# A nanobody against the UPF0303 protein mlr5144

The target was the UPF0303 protein mlr5144 from Mesorhizobium japonicum: MAVADDIALIRKQEEVLVFPAFDEAVAFKIGSAIRARAIAENLPIIVDIRLWDRPLFYAAMPGSNASNPDWARRKINVVRRFLRSTYRMVLEQQRPDRAFKIGEGLDVSDYVLAGGGFPVTVKGAGVIGVIAVSGLPEREDHGVVIDALCDHLGIDKRGLVLASEAE

The starting nanobody, numbered sequentially along its chain, was: ELQLVESGGGLVQAGGSLTVSCAASGRSISRTTMGWSRQAPGKERELVAGIYDAGYTSYADTVKGRFTISRDNAKNTLYLQMNSLKPEDTAMYYCAAHRGDGSYEEYAYWGQGTQVTVSG

A model of the two together, with the target as the first chain:
Amino acid sequence: MAVADDIALIRKQEEVLVFPAFDEAVAFKIGSAIRARAIAENLPIIVDIRLWDRPLFYAAMPGSNASNPDWARRKINVVRRFLRSTYRMVLEQQRPDRAFKIGEGLDVSDYVLAGGGFPVTVKGAGVIGVIAVSGLPEREDHGVVIDALCDHLGIDKRGLVLASEAE
Amino acid sequence: ELQLVESGGGLVQAGGSLTVSCAASGRSISRTTMGWSRQAPGKERELVAGIYDAGYTSYADTVKGRFTISRDNAKNTLYLQMNSLKPEDTAMYYCAAHRGDGSYEEYAYWGQGTQVTVSG
């Protein structure tokens, strides 16, 4: 299975995992579900859910540290700029230094290519915000968000979630 | 704590091949983003090859098609196979690893390096 298959699957996640509406209550439900999972599995993550103009939900779990919110902020900025998930961009770019292309004019102190940022897309309105997780290997950070969105939206995970790296 | 030790460097003729190794200890590298960096005298370090947590690989344009990064999870060892070597490949080669949270682009763990010298 080539990296192109994973990219295609993430594109499908972006198309399918869209909201009829998104507000403070939805952010709280999703954020709380991620937090509950993190407690149950001892995941040392932070969760940051926000609209472009303000935060809606933030949680920090035991084992997280001061660098996690900074990394989440930089993932959020990538989603705002490119309107796609950060892990998709990592897989599409495939450079060992993860440098942005010449001409994009992006300061690495404010942007990072690392999985775990995912667009909040509302039907009829477009991408209005982001869900970001930081604290696990990047494929797992991405997976935490996808699992929570599938559960919240009642969407079947089969054929939509990325396979583990072990196979 | 993760420790990285490189080996396998040496002197090789231009056009030749060489494999360098990076033995990891203290932690499994099977899900760790890792890479090989090199530094020639008077130059800045350059990341030449990377292997992601999912096992996908990436290369700098200067080595693409000539170098192959690989990981042996059973031996907890990272490799760099270098073919068609050129004098400009002469450098100290360093193994590097991320901290493991996936959001940190800068490598946090580094080995001591192994010297590769390519004679013309």

All structures and outcomes described here are computational predictions, with no experimental measurement behind them.

## The three loops and their target contacts

The first design, Arg31Lys + Tyr107Phe, was predicted to be harmful. Both original residues only grazed the target. In CDR1, Lys31 formed a salt bridge with target Glu140, while Phe107 in CDR3 settled against target Pro96 and Asp97. However, the nanobody shifted and its Ser58 left target Arg95 and Pro96, which may have offset the gains. The starting sequence remained the template.

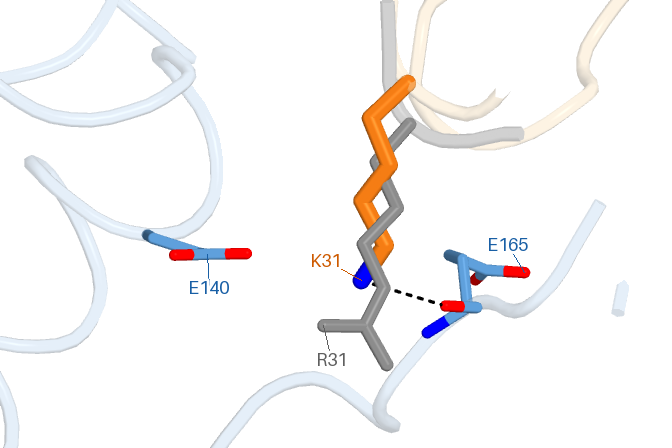
Arg31Lys beside target Glu140 and Glu165, with the old side chain in gray, the new one in orange and target residues in blue. Only one of the repeated predictions is pictured each time, with dashes for its possible hydrogen bonds; the discussion ignores those that don't recur across predictions.

Asp53Ala + Ser103Tyr was also predicted to be harmful. In CDR2, Asp53 had rested on target Pro137 and hydrogen-bonded to the Glu138 backbone, and alanine did neither. Position 103 in CDR3 exchanged a backbone hydrogen bond to target Trp71 for contacts with Gly63, Asn65 and Asn68, apparently without making up the difference.

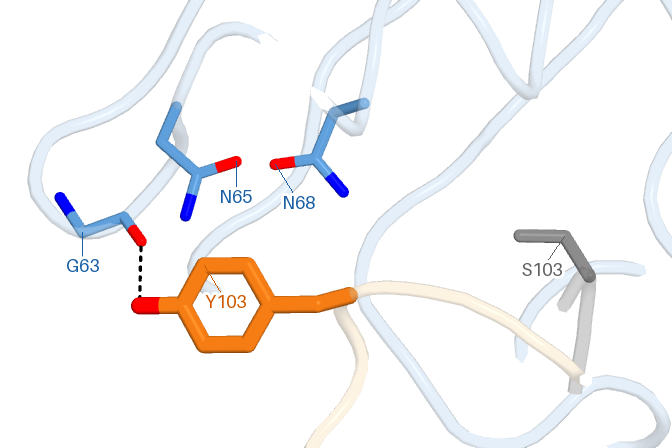
Ser103Tyr near target Gly63, Asn65 and Asn68, with the old binder overlaid on the new pose.

For Asp101Arg + Gly102Trp, the predicted harm was large. Binder Asp101 had skirted target residues 135 to 137, and Gly102 had shared a backbone hydrogen bond with target Leu136. The mutant could not be placed reliably, so crowding by the bulkier side chains is only a guess.

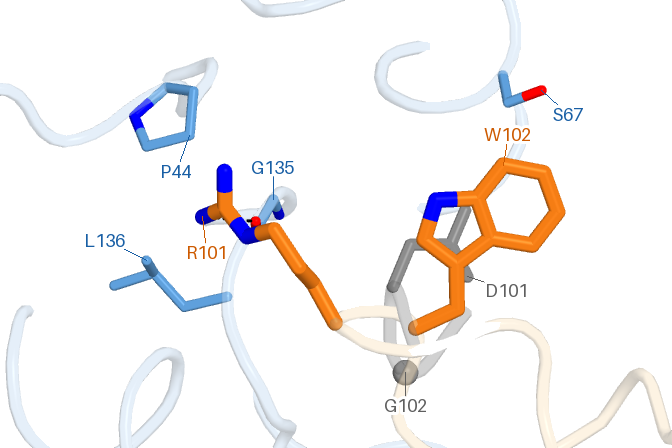
Asp101Arg + Gly102Trp in an overlay, with target Pro44, Ser67, Gly135 and Leu136.

## CDR2 and the target loop from Gln94 to Arg98

Thr57Ser + Tyr59Met came out as probably harmful. Both positions stayed at the fringe of the interface near target Gln94, so their own contacts explained little. Elsewhere, binder Tyr56 lost its packing against target Leu91 and Gly102 changed hydrogen-bond partners.

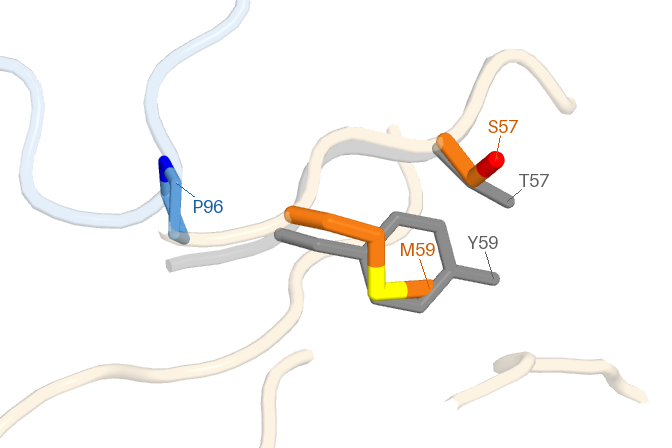
Thr57Ser + Tyr59Met with target Pro96.

Ala54Val + Ser58Asn was predicted to be harmless but brought no gain, and was not kept. Valine retained alanine's contact with target Arg139 and also reached Glu165 and Ala166. Asparagine lay against target Gln94, Arg95 and Pro96, as serine had.

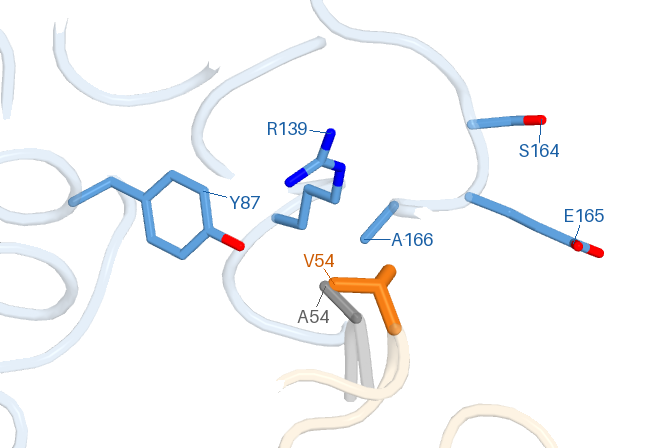
Ala54Val among target Tyr87, Arg139, Ser164, Glu165 and Ala166.

Tyr52Arg + Ser58Asn was predicted to be helpful and became the template. Tyr52 had lain against target Val90 and Arg98. Arginine kept the Val90 contact, hydrogen-bonded to the target backbone at Arg95 and Asp97, and formed a salt bridge with Glu138, despite the like charge of target Arg98 nearby. Binder Asn58 stayed on target Gln94 and Arg95. A long, positive hydrogen-bond donor plausibly suited this site, although Tyr52Arg was never tried alone.

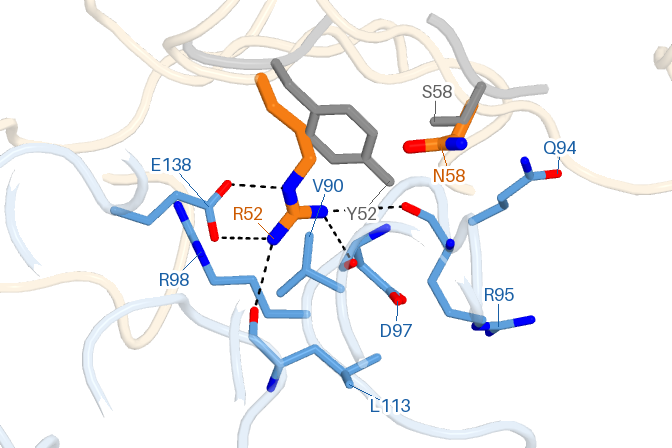
Tyr52Arg + Ser58Asn with target Val90, Gln94, Arg95, Asp97, Arg98 and Glu138.

Adding Thr32Ile + His98Glu was slightly helpful in the prediction, and both mutations joined the template. Binder His98 had simply leaned on target Arg98, whereas glutamate added a salt bridge to it. Binder Tyr104 also gained packing against target Lys75 and Ala114. Position 32 made no lasting contact before or after, so the charge pair is the likelier explanation, though an indirect effect of isoleucine remains possible.

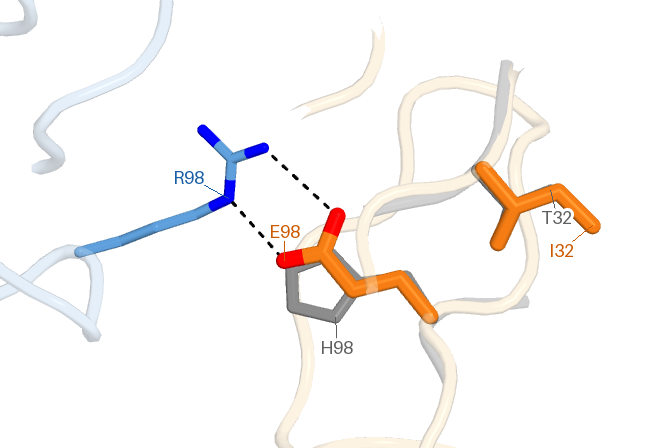
Thr32Ile + His98Glu with target Arg98.

## CDR2 and CDR3 around target Trp71, Arg98 and Glu138

Ala54Met + Tyr104Met was predicted to be harmful. Met54 reached target Met1, Arg139 and Glu165 but lacked alanine's backbone hydrogen bond with Ala166. Tyr104 had nestled among target Trp71, Lys75, Arg98, Val112 and Ala114, while its replacement found no stable partner, and the nanobody shifted. Either loss could have mattered.

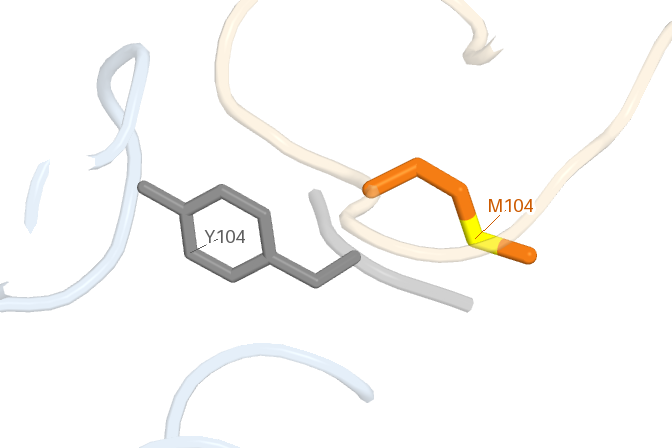
Tyr104Met, with the old binder overlaid on the new pose.

The prediction for Thr33Lys + Asp53Tyr was likewise harmful. Lys33 hydrogen-bonded to the backbone of target Pro96, where threonine had only brushed Arg98. Tyr53 spread over target Pro137, Arg139, Glu140 and Glu165, bonding to Glu140 in place of the Glu138 backbone. Binder Ala54 and Tyr56 both let go of target Ala166, so the larger side chains may have unsettled their neighbors.

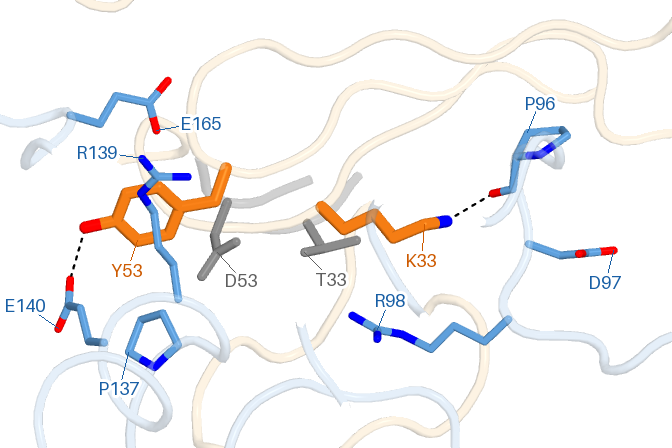
Thr33Lys + Asp53Tyr with target Pro96, Arg98, Pro137, Arg139, Glu140 and Glu165.

Asn58Ser + Glu98Arg was predicted to be very harmful, and no dependable binding geometry emerged. Position 58, beside target Gln94 and Arg95, merely returned to its starting residue. The stronger suspect is the charge reversal, which replaced the salt-bridge partner of target Arg98 with another positive residue.

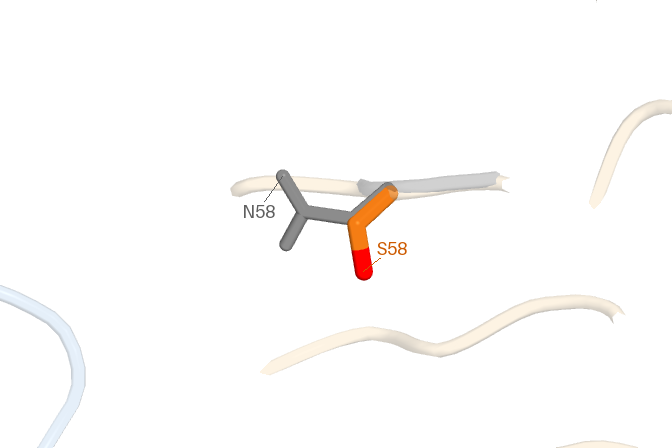
Asn58Ser, with the old binder overlaid on the new pose.

Ala54Thr + Tyr104Ile came out as neutral, leaving the template unchanged. The nanobody adopted a different pose, in which Thr54 had left target Arg139 and Ala166 to skim Val3, Val90 and Leu91. Ile104 abandoned the target's Trp71 patch and only brushed Asn65. These contacts do not explain why the design held level.

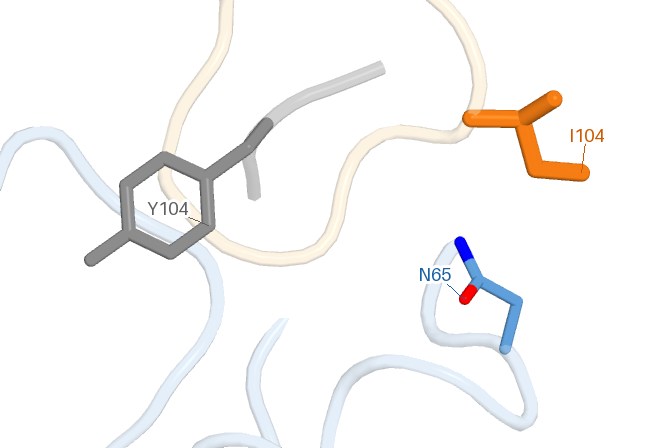
Tyr104Ile in an overlay, with target Asn65.

Glu98Trp + Asp101Ser was predicted to be harmful. Tryptophan still lay against target Arg98 but could not form glutamate's salt bridge, and Ser101 lost aspartate's faint contacts with target Asn65, Asn68 and Gly135. Packing may be a poor substitute for charge at binder position 98, though the mutations were not separated.

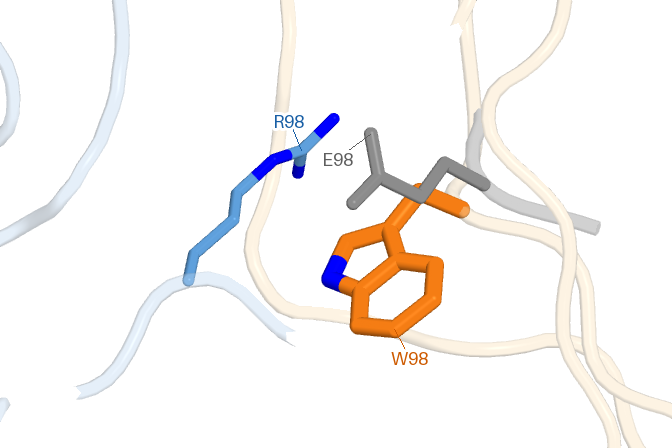
Glu98Trp beside target Arg98.

With Arg52Phe + Ala54Thr, the predicted effect was severely harmful. The complex could not be modelled with confidence, but phenylalanine cannot reproduce arginine's salt bridge to target Glu138 or its hydrogen bonds to the Asp97 and Leu113 backbone. Thr54 had been tolerated in another pairing, which points tentatively to position 52.

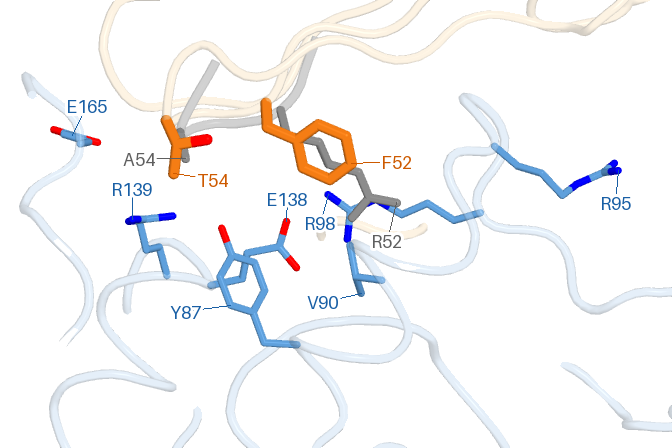
Arg52Phe + Ala54Thr with target Tyr87, Val90, Arg95, Arg98, Glu138 and Arg139.

Tyr104Arg alone was predicted to be harmless, with no advantage, and was not adopted. Arginine gave up tyrosine's packing around target Trp71 for a salt bridge with Asp70 and a backbone hydrogen bond to Ser67, while approaching the positive Arg73 and Arg74. The new polar contacts seemed roughly to balance the costs.

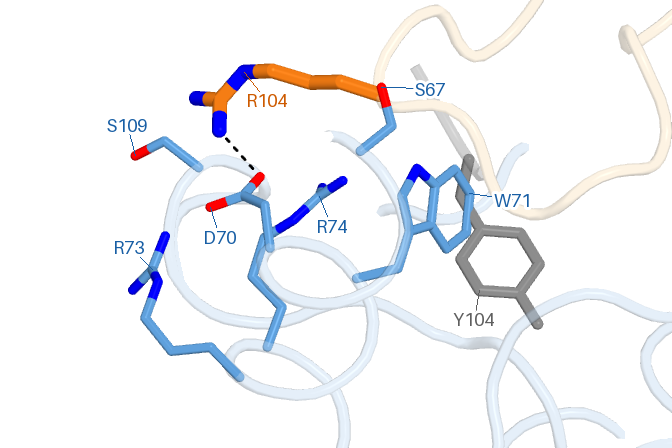
Tyr104Arg in an overlay, with target Ser67, Asp70, Trp71, Arg73 and Arg74.

Glu98Ala + Tyr104Ile was strongly harmful in the prediction. The salt bridge to target Arg98 and the packing around Trp71 both vanished, neither new residue held a contact, and the nanobody shifted. Since Ile104 had appeared in a neutral design, losing the glutamate, alone or together with the tyrosine, was the likelier cause.

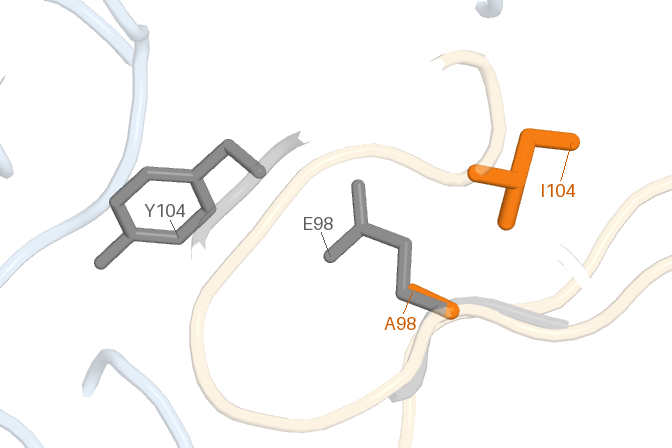
Glu98Ala + Tyr104Ile, with the old binder overlaid on the new pose.

## The target's Pro96 loop and Trp71 patch

Gly50Met was predicted to be helpful and was carried into the template. Lacking a side chain, this CDR2 glycine had scarcely reached target Pro96. Methionine lay along target Pro96, Asp97 and Arg98, suggesting that its flexible, nonpolar chain filled unused space. Nearby, framework Leu47 gave up target Pro96, and binder Arg52 traded a hydrogen bond to the target backbone at Leu113 for one at Arg95.

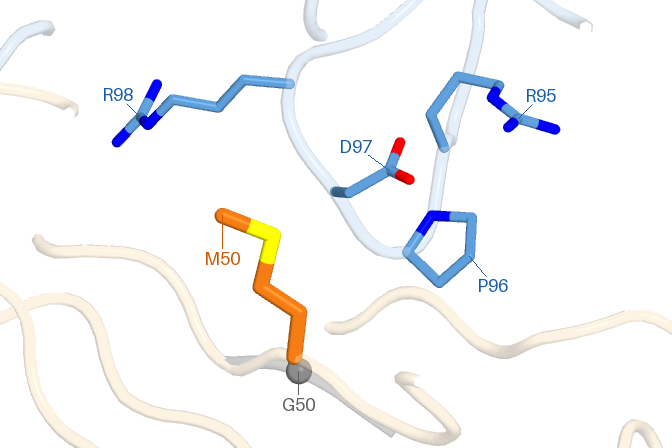
Gly50Met with target Arg95, Pro96, Asp97 and Arg98.

On this template, Glu98Ala + Tyr104Leu was predicted to be very harmful. Alanine again removed the salt bridge to target Arg98. Leucine kept neither tyrosine's packing around target Trp71 nor the hydrogen bond it now made to Asp141. The pose moved, and binder Leu47 and Met50 came away from target Asp97.

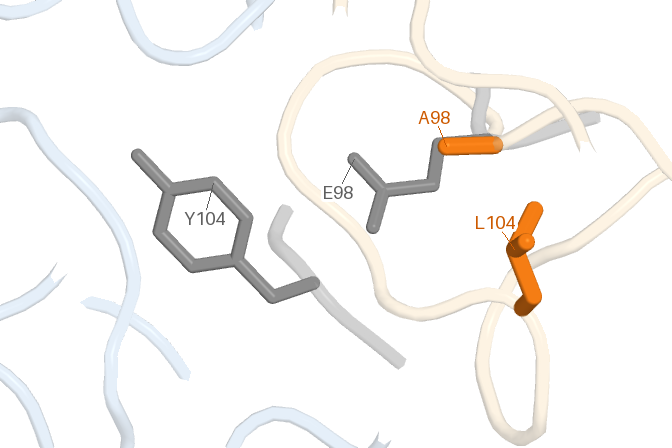
Glu98Ala + Tyr104Leu, with the old binder overlaid on the new pose.

The single mutation Asn58Thr came out as harmful. Threonine preserved the contacts with target Gln94 and Arg95 and even hydrogen-bonded to the Arg95 backbone. However, binder Arg52 lost its own bond to that backbone, Met50 left target Arg98, and Asp53 lost its bond to target Glu138. The local gain apparently came at the expense of the rest of CDR2.

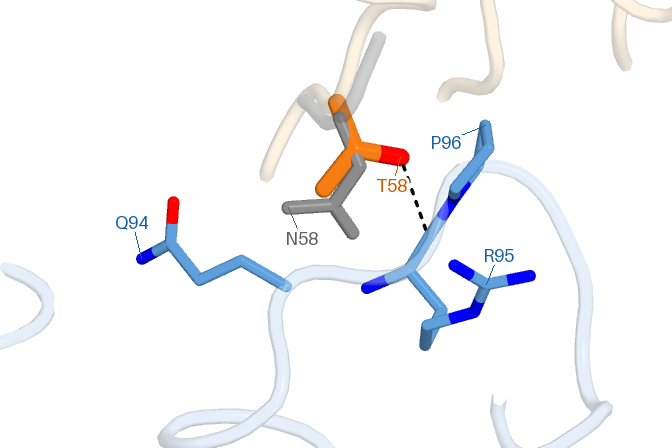
Asn58Thr with target Gln94, Arg95 and Pro96.

Ala54Thr + Tyr104Phe was predicted to be highly harmful. In a different pose, Thr54 left target Arg139 and Ala166 for glancing contact with Val90 and Leu91. Phe104, lacking the hydroxyl that had bonded to target Asp141, made no persistent contact. The hydroxyl cannot take sole blame, since Thr54 had accompanied a changed pose before and arginine had been tolerated at 104.

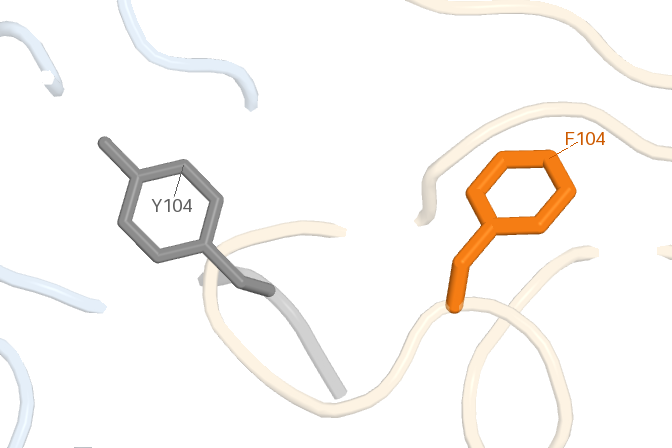
Tyr104Phe, with the old binder overlaid on the new pose.

## The whole interface

The best design combined Thr32Ile + Gly50Met + Tyr52Arg + Ser58Asn + His98Glu and was predicted to be far better than the start, with a confidently modelled interface.

Its sequence was: ELQLVESGGGLVQAGGSLTVSCAASGRSISRITMGWSRQAPGKERELVAMIRDAGYTNYADTVKGRFTISRDNAKNTLYLQMNSLKPEDTAMYYCAAERGDGSYEEYAYWGQGTQVTVSG

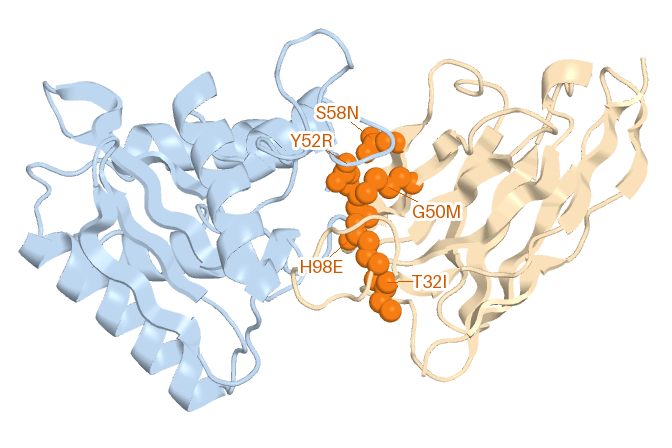
The final complex, with the target in pale blue, the binder in pale orange and side chains that differ from the start as orange spheres.

The predictions favored a binder that engages the target loop from Gln94 to Arg98 with complementary chemistry. That meant a flexible nonpolar side chain at binder position 50, arginine at 52 to link the loop's backbone to target Glu138, and glutamate at 98 to pair with target Arg98. Of these, only Met50 was shown to help on its own.

Around that core, the favored design kept Asp53 and a small residue at 54 against target residues 137 to 139, Asn58 beside target Gln94, Tyr56 on the target's N-terminus and Arg31 paired with target Glu140. At binder position 104, tyrosine suited the target's Trp71 patch, although arginine did about as well through other partners.

The predictions disfavored designs that removed the charge at binder position 52 or 98, put bulky residues at both 101 and 102, or placed threonine at 58. Extra contacts were generally not rewarded when they came with the loss of existing CDR2 contacts.